User: The target is a type II toxin-antitoxin system YafQ family toxin from Campylobacterales.

Target sequence: MLKLKIENSFKRDVKIAYKQGLKQDEIEPIIHKLLSQELLEPKYKDHKLQGDLKDFRECHIKPDLLLIYQVKQDSLHLVRIGSHSHLFK

Starting nanobody, numbered sequentially along the chain: EVQLVESGGGLVQAGGSLRLSCAASGFTIDDYFMGWYRQAPGKQRVVVASIFNGVYTYYPDSVKGRFTISRDNAKNTVYLQMNSLKPEDTAVYYCAKAEDSDSPIDHWGQGTQVTVSS

Predicted structure:
């Protein structure tokens, strides 16, 4: 099971997401699957990012709520969370 | 100044339930890993629950399915709901604050006694 690391950008993002209606039962199961290195169900559209972000992965917690994360060595890093427009303006 | 104040401990019959509260001041709990630890007489403090802002919870097998950690960010308070209590759950329960999941504990509360009688 991977170690969990929370980046400061994610700490700021997730507060906004909760104010906008994110619920614990929508995100926590996904985090536990990622920590266990289990494949996510297809509906979460988990994939590698391209270009300058090629070392990162993205999945859709909800249709317009993206999680940006990275697995390094033995750690899962939560990097960003938010809508596409918030993350990629 | 950081303070953690636990409450809700007491005497309960085996099979019963208790809810502990940890009121935090001097920082906002949503930026940190918050946890519940317990110490039985003559034993070391051990984790029984850990939480990060509704994103992550952890429970050891000894309490998984019986204990639930939660938080209310508006009240800056962390809770531990303990169900199906057993005599081996008897301990002093401590609230704790840490920067990361594997980090040393920054601050401890004073603790609240939980006693489970058979």
């Amino acid at each position: 099971m991977l170690k969990l690391k929370i980046e400061n950008s994610f700490k700021r993002d997730v507060k906004i997401a909760y104010k906008q209606g994110l619920k614990q039962d929508e995100i926590e199961p996904i985090i536990h699957k990622l920590l266990s290195q289990e494949l996510l169900e297809p509906k979460y559209k988990d994939h590698k990012l391209q270009g300058d972000l090629k070392d990162f992965r993205e999945c859709h917690i909800k249709p317009d709520l993206l999680l940006i994360y990275q697995v390094k060595q033995d750690s899962l890093h939560l990097v960003r969370i938010g809508s596409h427009s918030h993350l990629f303006k | 100044e950081v303070q953690l104040v636990e409450s809700g401990g007491g005497l309960v019959q085996a099979g019963g339930s208790l809810r502990l509260s940890c009121a935090a001041s001097g920082f906002t709990i949503d930026d940190y890993f918050m946890g519940w630890y317990r110490q039985a007489p003559g034993k070391q403090r051990v984790v029984v629950a850990s939480i990060f802002n509704g994103v992550y919870t952890y429970y050891p097998d000894s309490v998984k399915g019986r204990f639930t950690i939660s938080r209310d960010n508006a009240k800056n308070t962390v809770y531990l709901q303990m169900n199906s209590l057993k005599p081996e759950d008897t301990a002093v329960y401590y609230c704790a604050k840490a920067e990361d999941s594997d980090s040393p504990i920054d601050h401890w509360g004073q603790g609240t006694q939980v006693t489970v009688s058979s």

Reply: All structures and binding effects discussed here are computed, not measured.

User: What does S101I do in the binder's CDR3, where serine hydrogen-bonds to the backbone of target L4?

Reply: It is predicted to weaken binding. Isoleucine rests against L4 but has no hydroxyl for that bond, and binder F33 loses contact with target L4 and I6. The branched side chain may fit awkwardly here. The starting design remains the incumbent, the best so far and the basis for the next mutant.

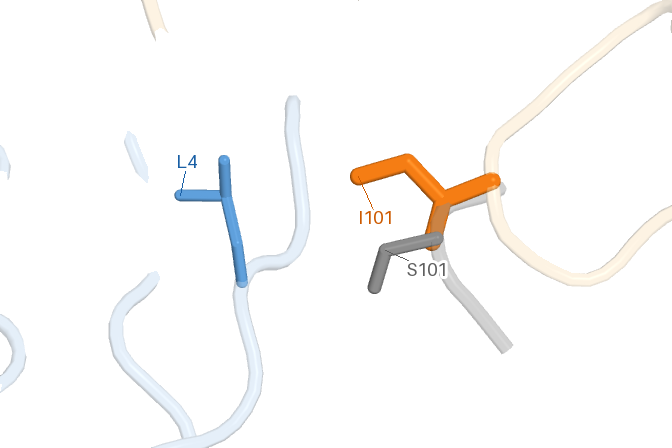
S101I beside target L4, with the old side chain gray, the new one orange and target residues blue. In every panel, a dashed line is a polar contact in that particular model; only those that persist from model to model count as bonds in the text.

User: In CDR1, D31 makes a backbone hydrogen bond to target K11 and a salt bridge with K15. What about D31Y?

Reply: Computed binding goes down. Tyrosine lies against both lysines but makes neither polar interaction, suggesting that bulk is a poor substitute for negative charge here.

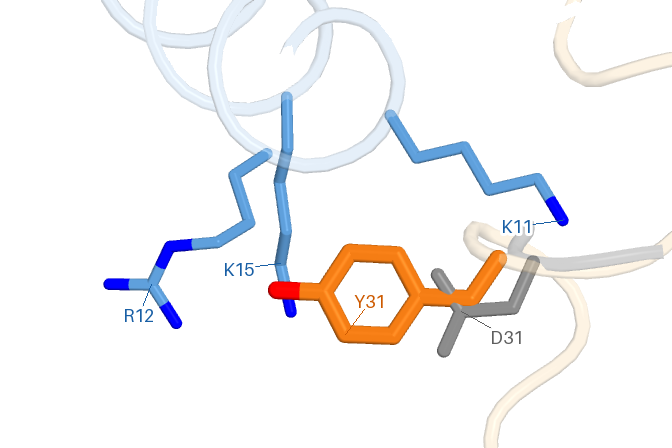
D31Y with target K11, R12 and K15.

User: Y56 in CDR2 sits against target L4, H32 and L35. How does Y56K fare?

Reply: Predicted binding is much weaker. No reliable placement emerges, so the new contacts are unknown. A charged lysine probably suits this leucine-rich patch far less than an aromatic ring does.

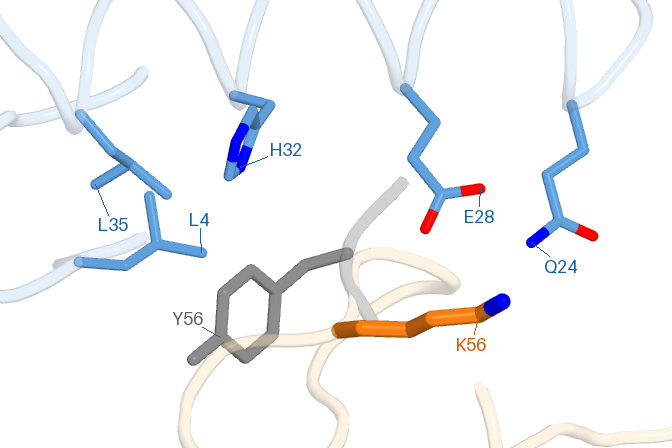
Y56K with target L4, E28, H32 and L35.

User: And F52L, at a CDR2 position whose ring touches target I6 and K11?

Reply: Computed binding is about the same, so the incumbent stays. Leucine contacts target L4 and I6. Binder N53 and Y56 gain contacts while D31 and F33 lose some, and these shifts may cancel out.

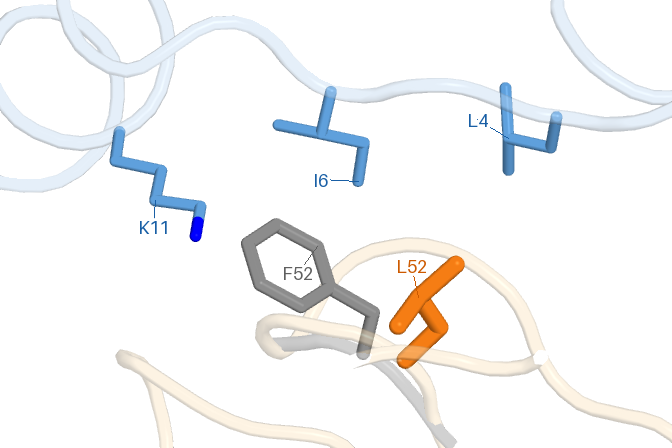
F52L with target L4, I6 and K11.

User: Next door, binder N53 only grazes target V14, K15 and Y18. What happens with N53H?

Reply: The modelled interface deteriorates. Histidine reaches target I6 and K11, but binder D31 loses its backbone bond to K11, and F33 comes off target L4 and I6. The larger residue may gain its contacts at its neighbours' expense.

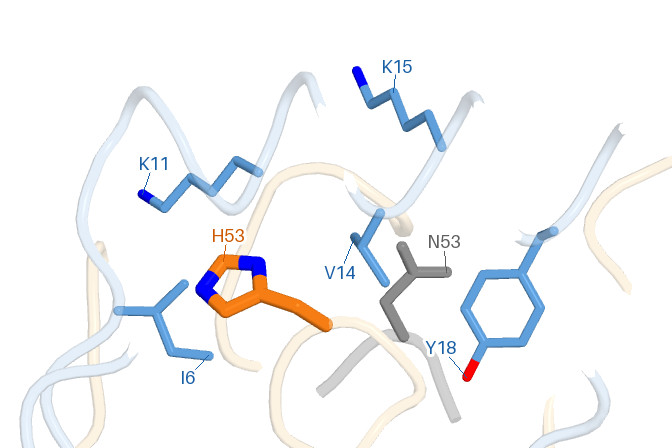
N53H with target I6, K11, V14, K15 and Y18.

User: What if F52D replaces the binder ring that lies on target I6 and K11?

Reply: Predicted binding is weaker, and the geometry is too uncertain to assign contacts. Since leucine is tolerated, the position seems to need a hydrophobic side chain, even with a target lysine nearby.

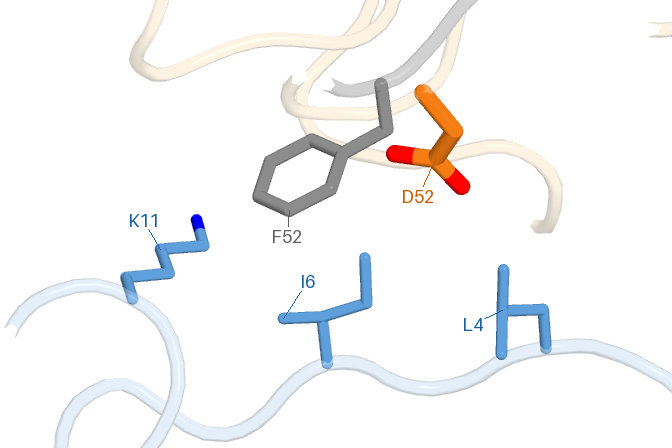
F52D with target L4, I6 and K11.

User: T28 in CDR1 has no consistent contact with the target. What does T28D do?

Reply: It is predicted to strengthen binding, and this mutant becomes the incumbent. D28 forms a salt bridge with target K15, which already pairs with binder D31. A second carboxylate probably adds attraction without sacrificing an existing contact.

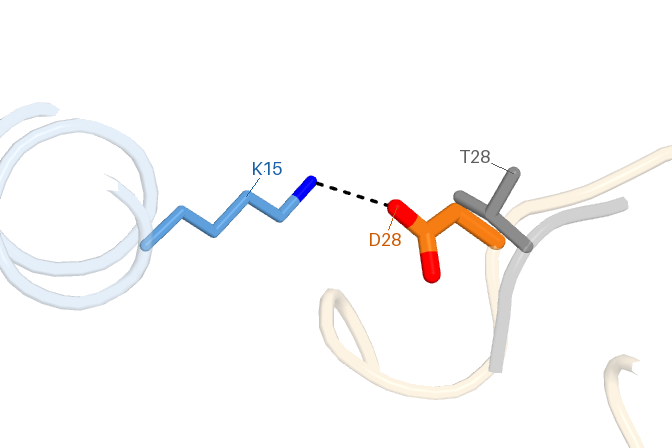
T28D with target K15.

User: With D28 in place, what about D31L, changing the binder aspartate that bonds to target K11 and K15?

Reply: Computed binding goes down. Leucine keeps the backbone hydrogen bond to K11 but cannot form the salt bridge with K15. As with tyrosine, the missing charge is the likely cost, and D28 apparently does not make up for it.

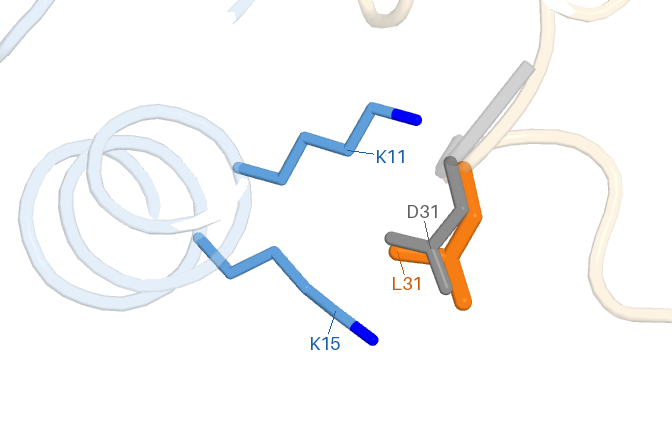
D31L with target K11 and K15.

User: In the incumbent's CDR3, D102 leans on target K3 and forms salt bridges with K3 and K5. How does D102Q compare?

Reply: The modelled interface deteriorates. Neutral glutamine touches K5, but both salt bridges disappear, and packing shifts around binder F33 and F52. This second pair of target lysines also appears to favor an acidic partner.

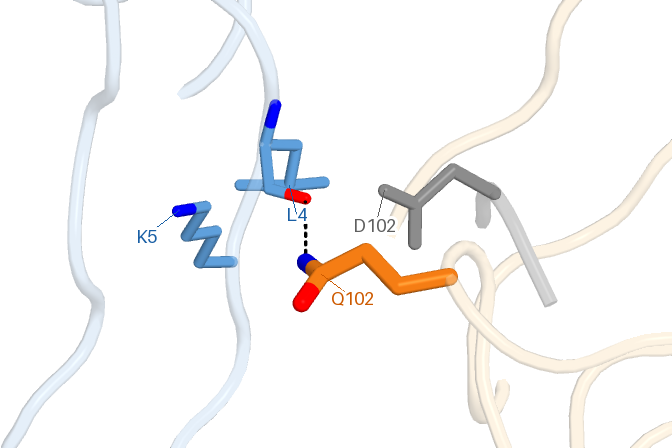
D102Q with target L4 and K5, the old binder overlaid on the new pose.

User: G54 in CDR2 makes a backbone hydrogen bond to target Y18. What comes of G54H?

Reply: Predicted binding is essentially unchanged, and glycine stays. Histidine settles against Y18 while the hydrogen bond is lost, plausibly an even trade.

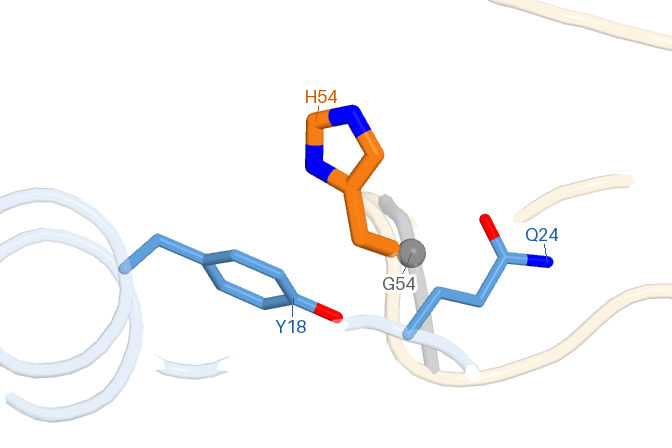
G54H with target Y18 and Q24.

User: Binder F52 still touches target I6 and K11. What does F52L do now that T28D is present?

Reply: Again computed binding holds level, and the mutation is not kept. Leucine contacts target L4 and I6, while binder N53 and Y56 gain contacts and D31 and F33 lose some. Hydrophobic character seems to matter more at position 52 than the ring itself.

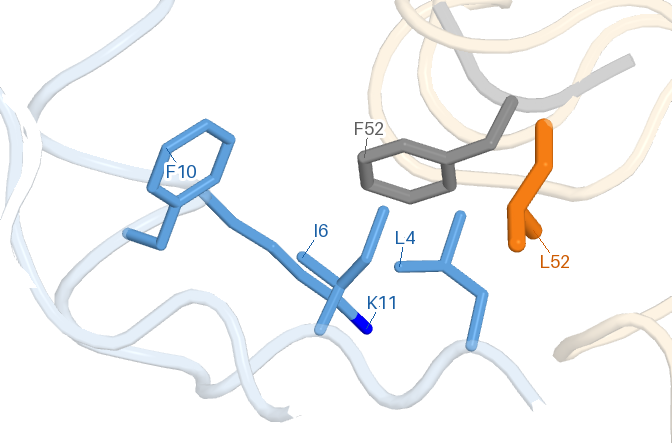
F52L with target L4, I6, F10 and K11.

User: What about S101M, at the binder serine that bonds to the backbone of target L4?

Reply: There is no clear change in predicted binding, so serine stays. Methionine lies along target K3 and L4, while the hydrogen bond and binder D102's salt bridge with target K5 are lost. Its flexible chain may recover enough packing to compensate, where the stiffer isoleucine does not.

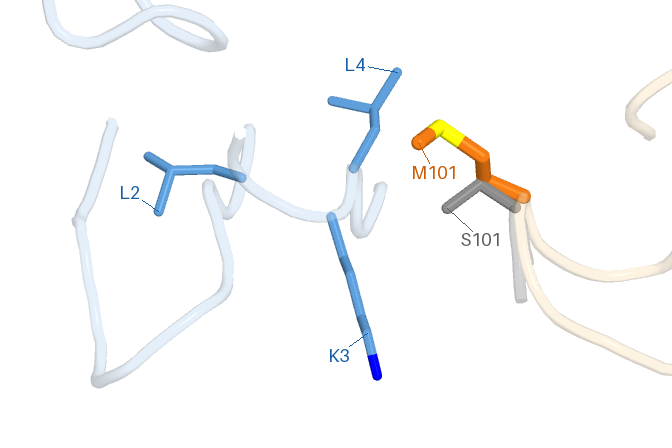
S101M with target L2, K3 and L4.

User: F33 in CDR1 covers target L4 and I6. How does F33Y fare?

Reply: Computed binding stays about level, and the incumbent stands. Tyrosine has no consistent target contact, and nearby packing rearranges: binder F52 shifts to target L4, N53 reaches target I6, and V55 meets target Y18. Those contacts may offset the loss.

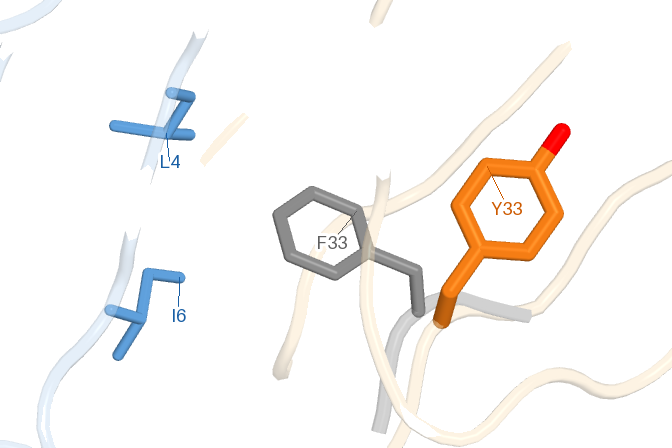
F33Y with target L4 and I6.

User: V55 in CDR2 nestles against target F10 and I31. What does V55Y do?

Reply: It is predicted to weaken binding greatly. The model settles on no trustworthy arrangement, so contacts cannot explain the result. One possibility is that valine fills a tight hydrophobic recess with no room for tyrosine.

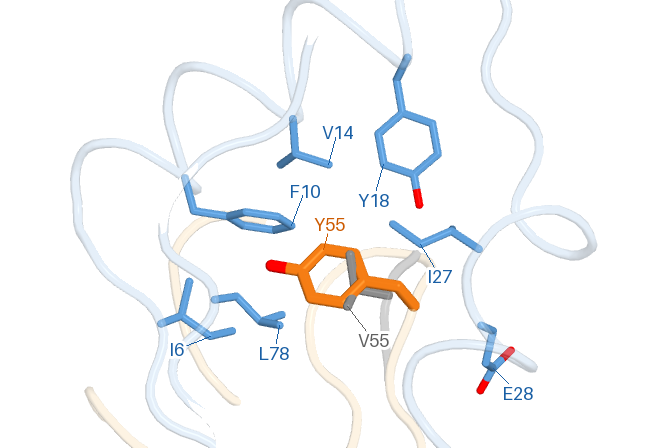
V55Y with target I6, F10, V14, Y18 and I27.

User: And Y56M, replacing the binder ring on target L4, H32 and L35?

Reply: Predicted binding is weaker. Methionine keeps L4 and touches target E28 and I31, but gives up H32 and L35, and binder F33 loses its packing. Together with the lysine mutant, this suggests that a broad ring fits best, and that a flexible chain costs less when uncharged.

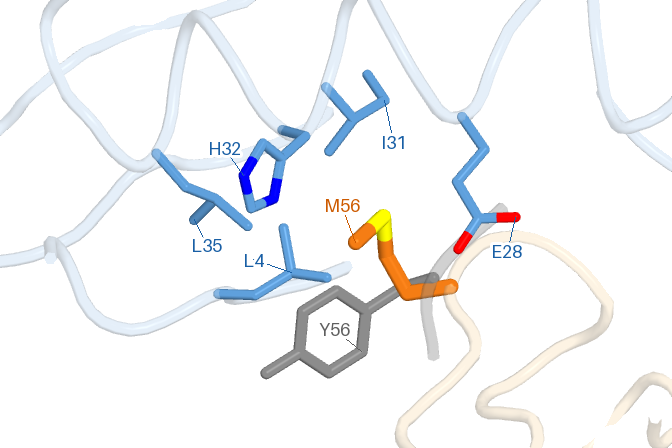
Y56M with target L4, E28, I31, H32 and L35.

User: T57 in CDR2 hydrogen-bonds to target E28 through both backbone and side chain. What happens with T57R?

Reply: Computed binding goes up, making T28D+T57R the incumbent. Arginine forms a salt bridge with E28, and its backbone bonds to target E28 and H32. Pairing with this acidic spot on the helix probably accounts for the gain, although binder E99 loses its salt bridge with target K11.

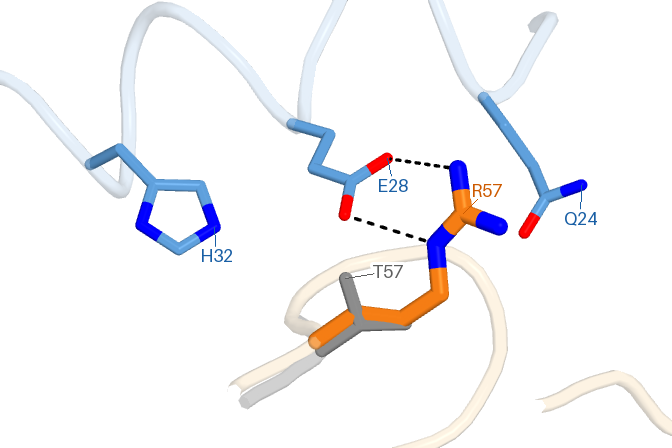
T57R with target Q24, E28 and H32.

User: On that incumbent, what does F33L do at the binder position covering target L4 and I6?

Reply: The modelled interface deteriorates. Leucine makes no lasting target contact, though binder F52, E99 and D102 gain some. Tyrosine also loses contact here yet is tolerated, so contacts alone do not explain the difference. An aromatic ring may help support the surrounding loops.

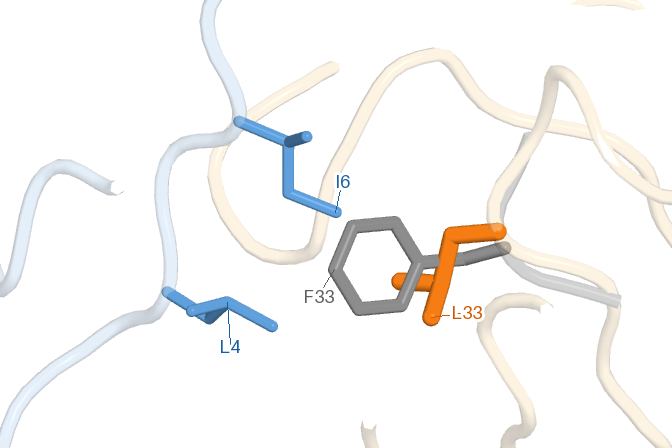
F33L with target L4 and I6.

User: What about G54I, at the binder glycine whose backbone bonds to target Y18?

Reply: Predicted binding is stronger, and the mutation is kept. The hydrogen bond goes, but isoleucine fits against target Y18, L22, Q24 and I27. It probably fills a largely hydrophobic patch that glycine leaves open, whereas histidine engages only Y18.

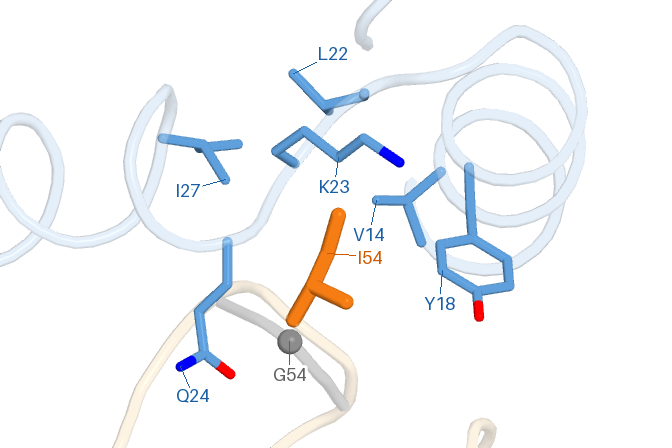
G54I with target Y18, L22, Q24 and I27.

User: Which design is best overall?

Reply: It is T28D+G54I+T57R, with a confidently modelled interface and predicted binding far stronger than at the start.

Its sequence: EVQLVESGGGLVQAGGSLRLSCAASGFDIDDYFMGWYRQAPGKQRVVVASIFNIVYRYYPDSVKGRFTISRDNAKNTVYLQMNSLKPEDTAVYYCAKAEDSDSPIDHWGQGTQVTVSS

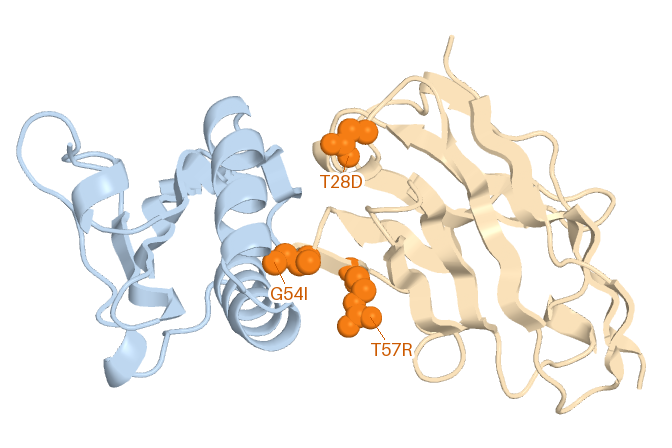
The whole final complex, with the target pale blue, the binder pale orange and the side chains of T28D+G54I+T57R as orange spheres.

User: What does this target want from a binder?

Reply: The predictions favor a hydrophobic centre bordered by complementary charges. In CDR2, that means isoleucine at 54 against target Y18, L22 and I27, compact valine at 55 against target F10 and I31, and tyrosine at 56 across target L4, H32 and L35. Binder position 52 takes phenylalanine or leucine beside target I6, and position 33 does best with an aromatic ring.

Around that centre, they favor aspartates at binder 28 and 31 for target K15, aspartate at 102 for target K3 and K5, and arginine at 57 for target E28. Binder E99 also pairs with target K11 in the final model. Serine at binder 101 bonds to the target backbone, with methionine a tolerated alternative.

The changes to avoid most are tyrosine at 55 and lysine at 56, which bring the largest predicted losses. The predictions also disfavor removing the acids at 31 or 102, and placing leucine at 33, aspartate at 52, histidine at 53, methionine at 56 or isoleucine at 101.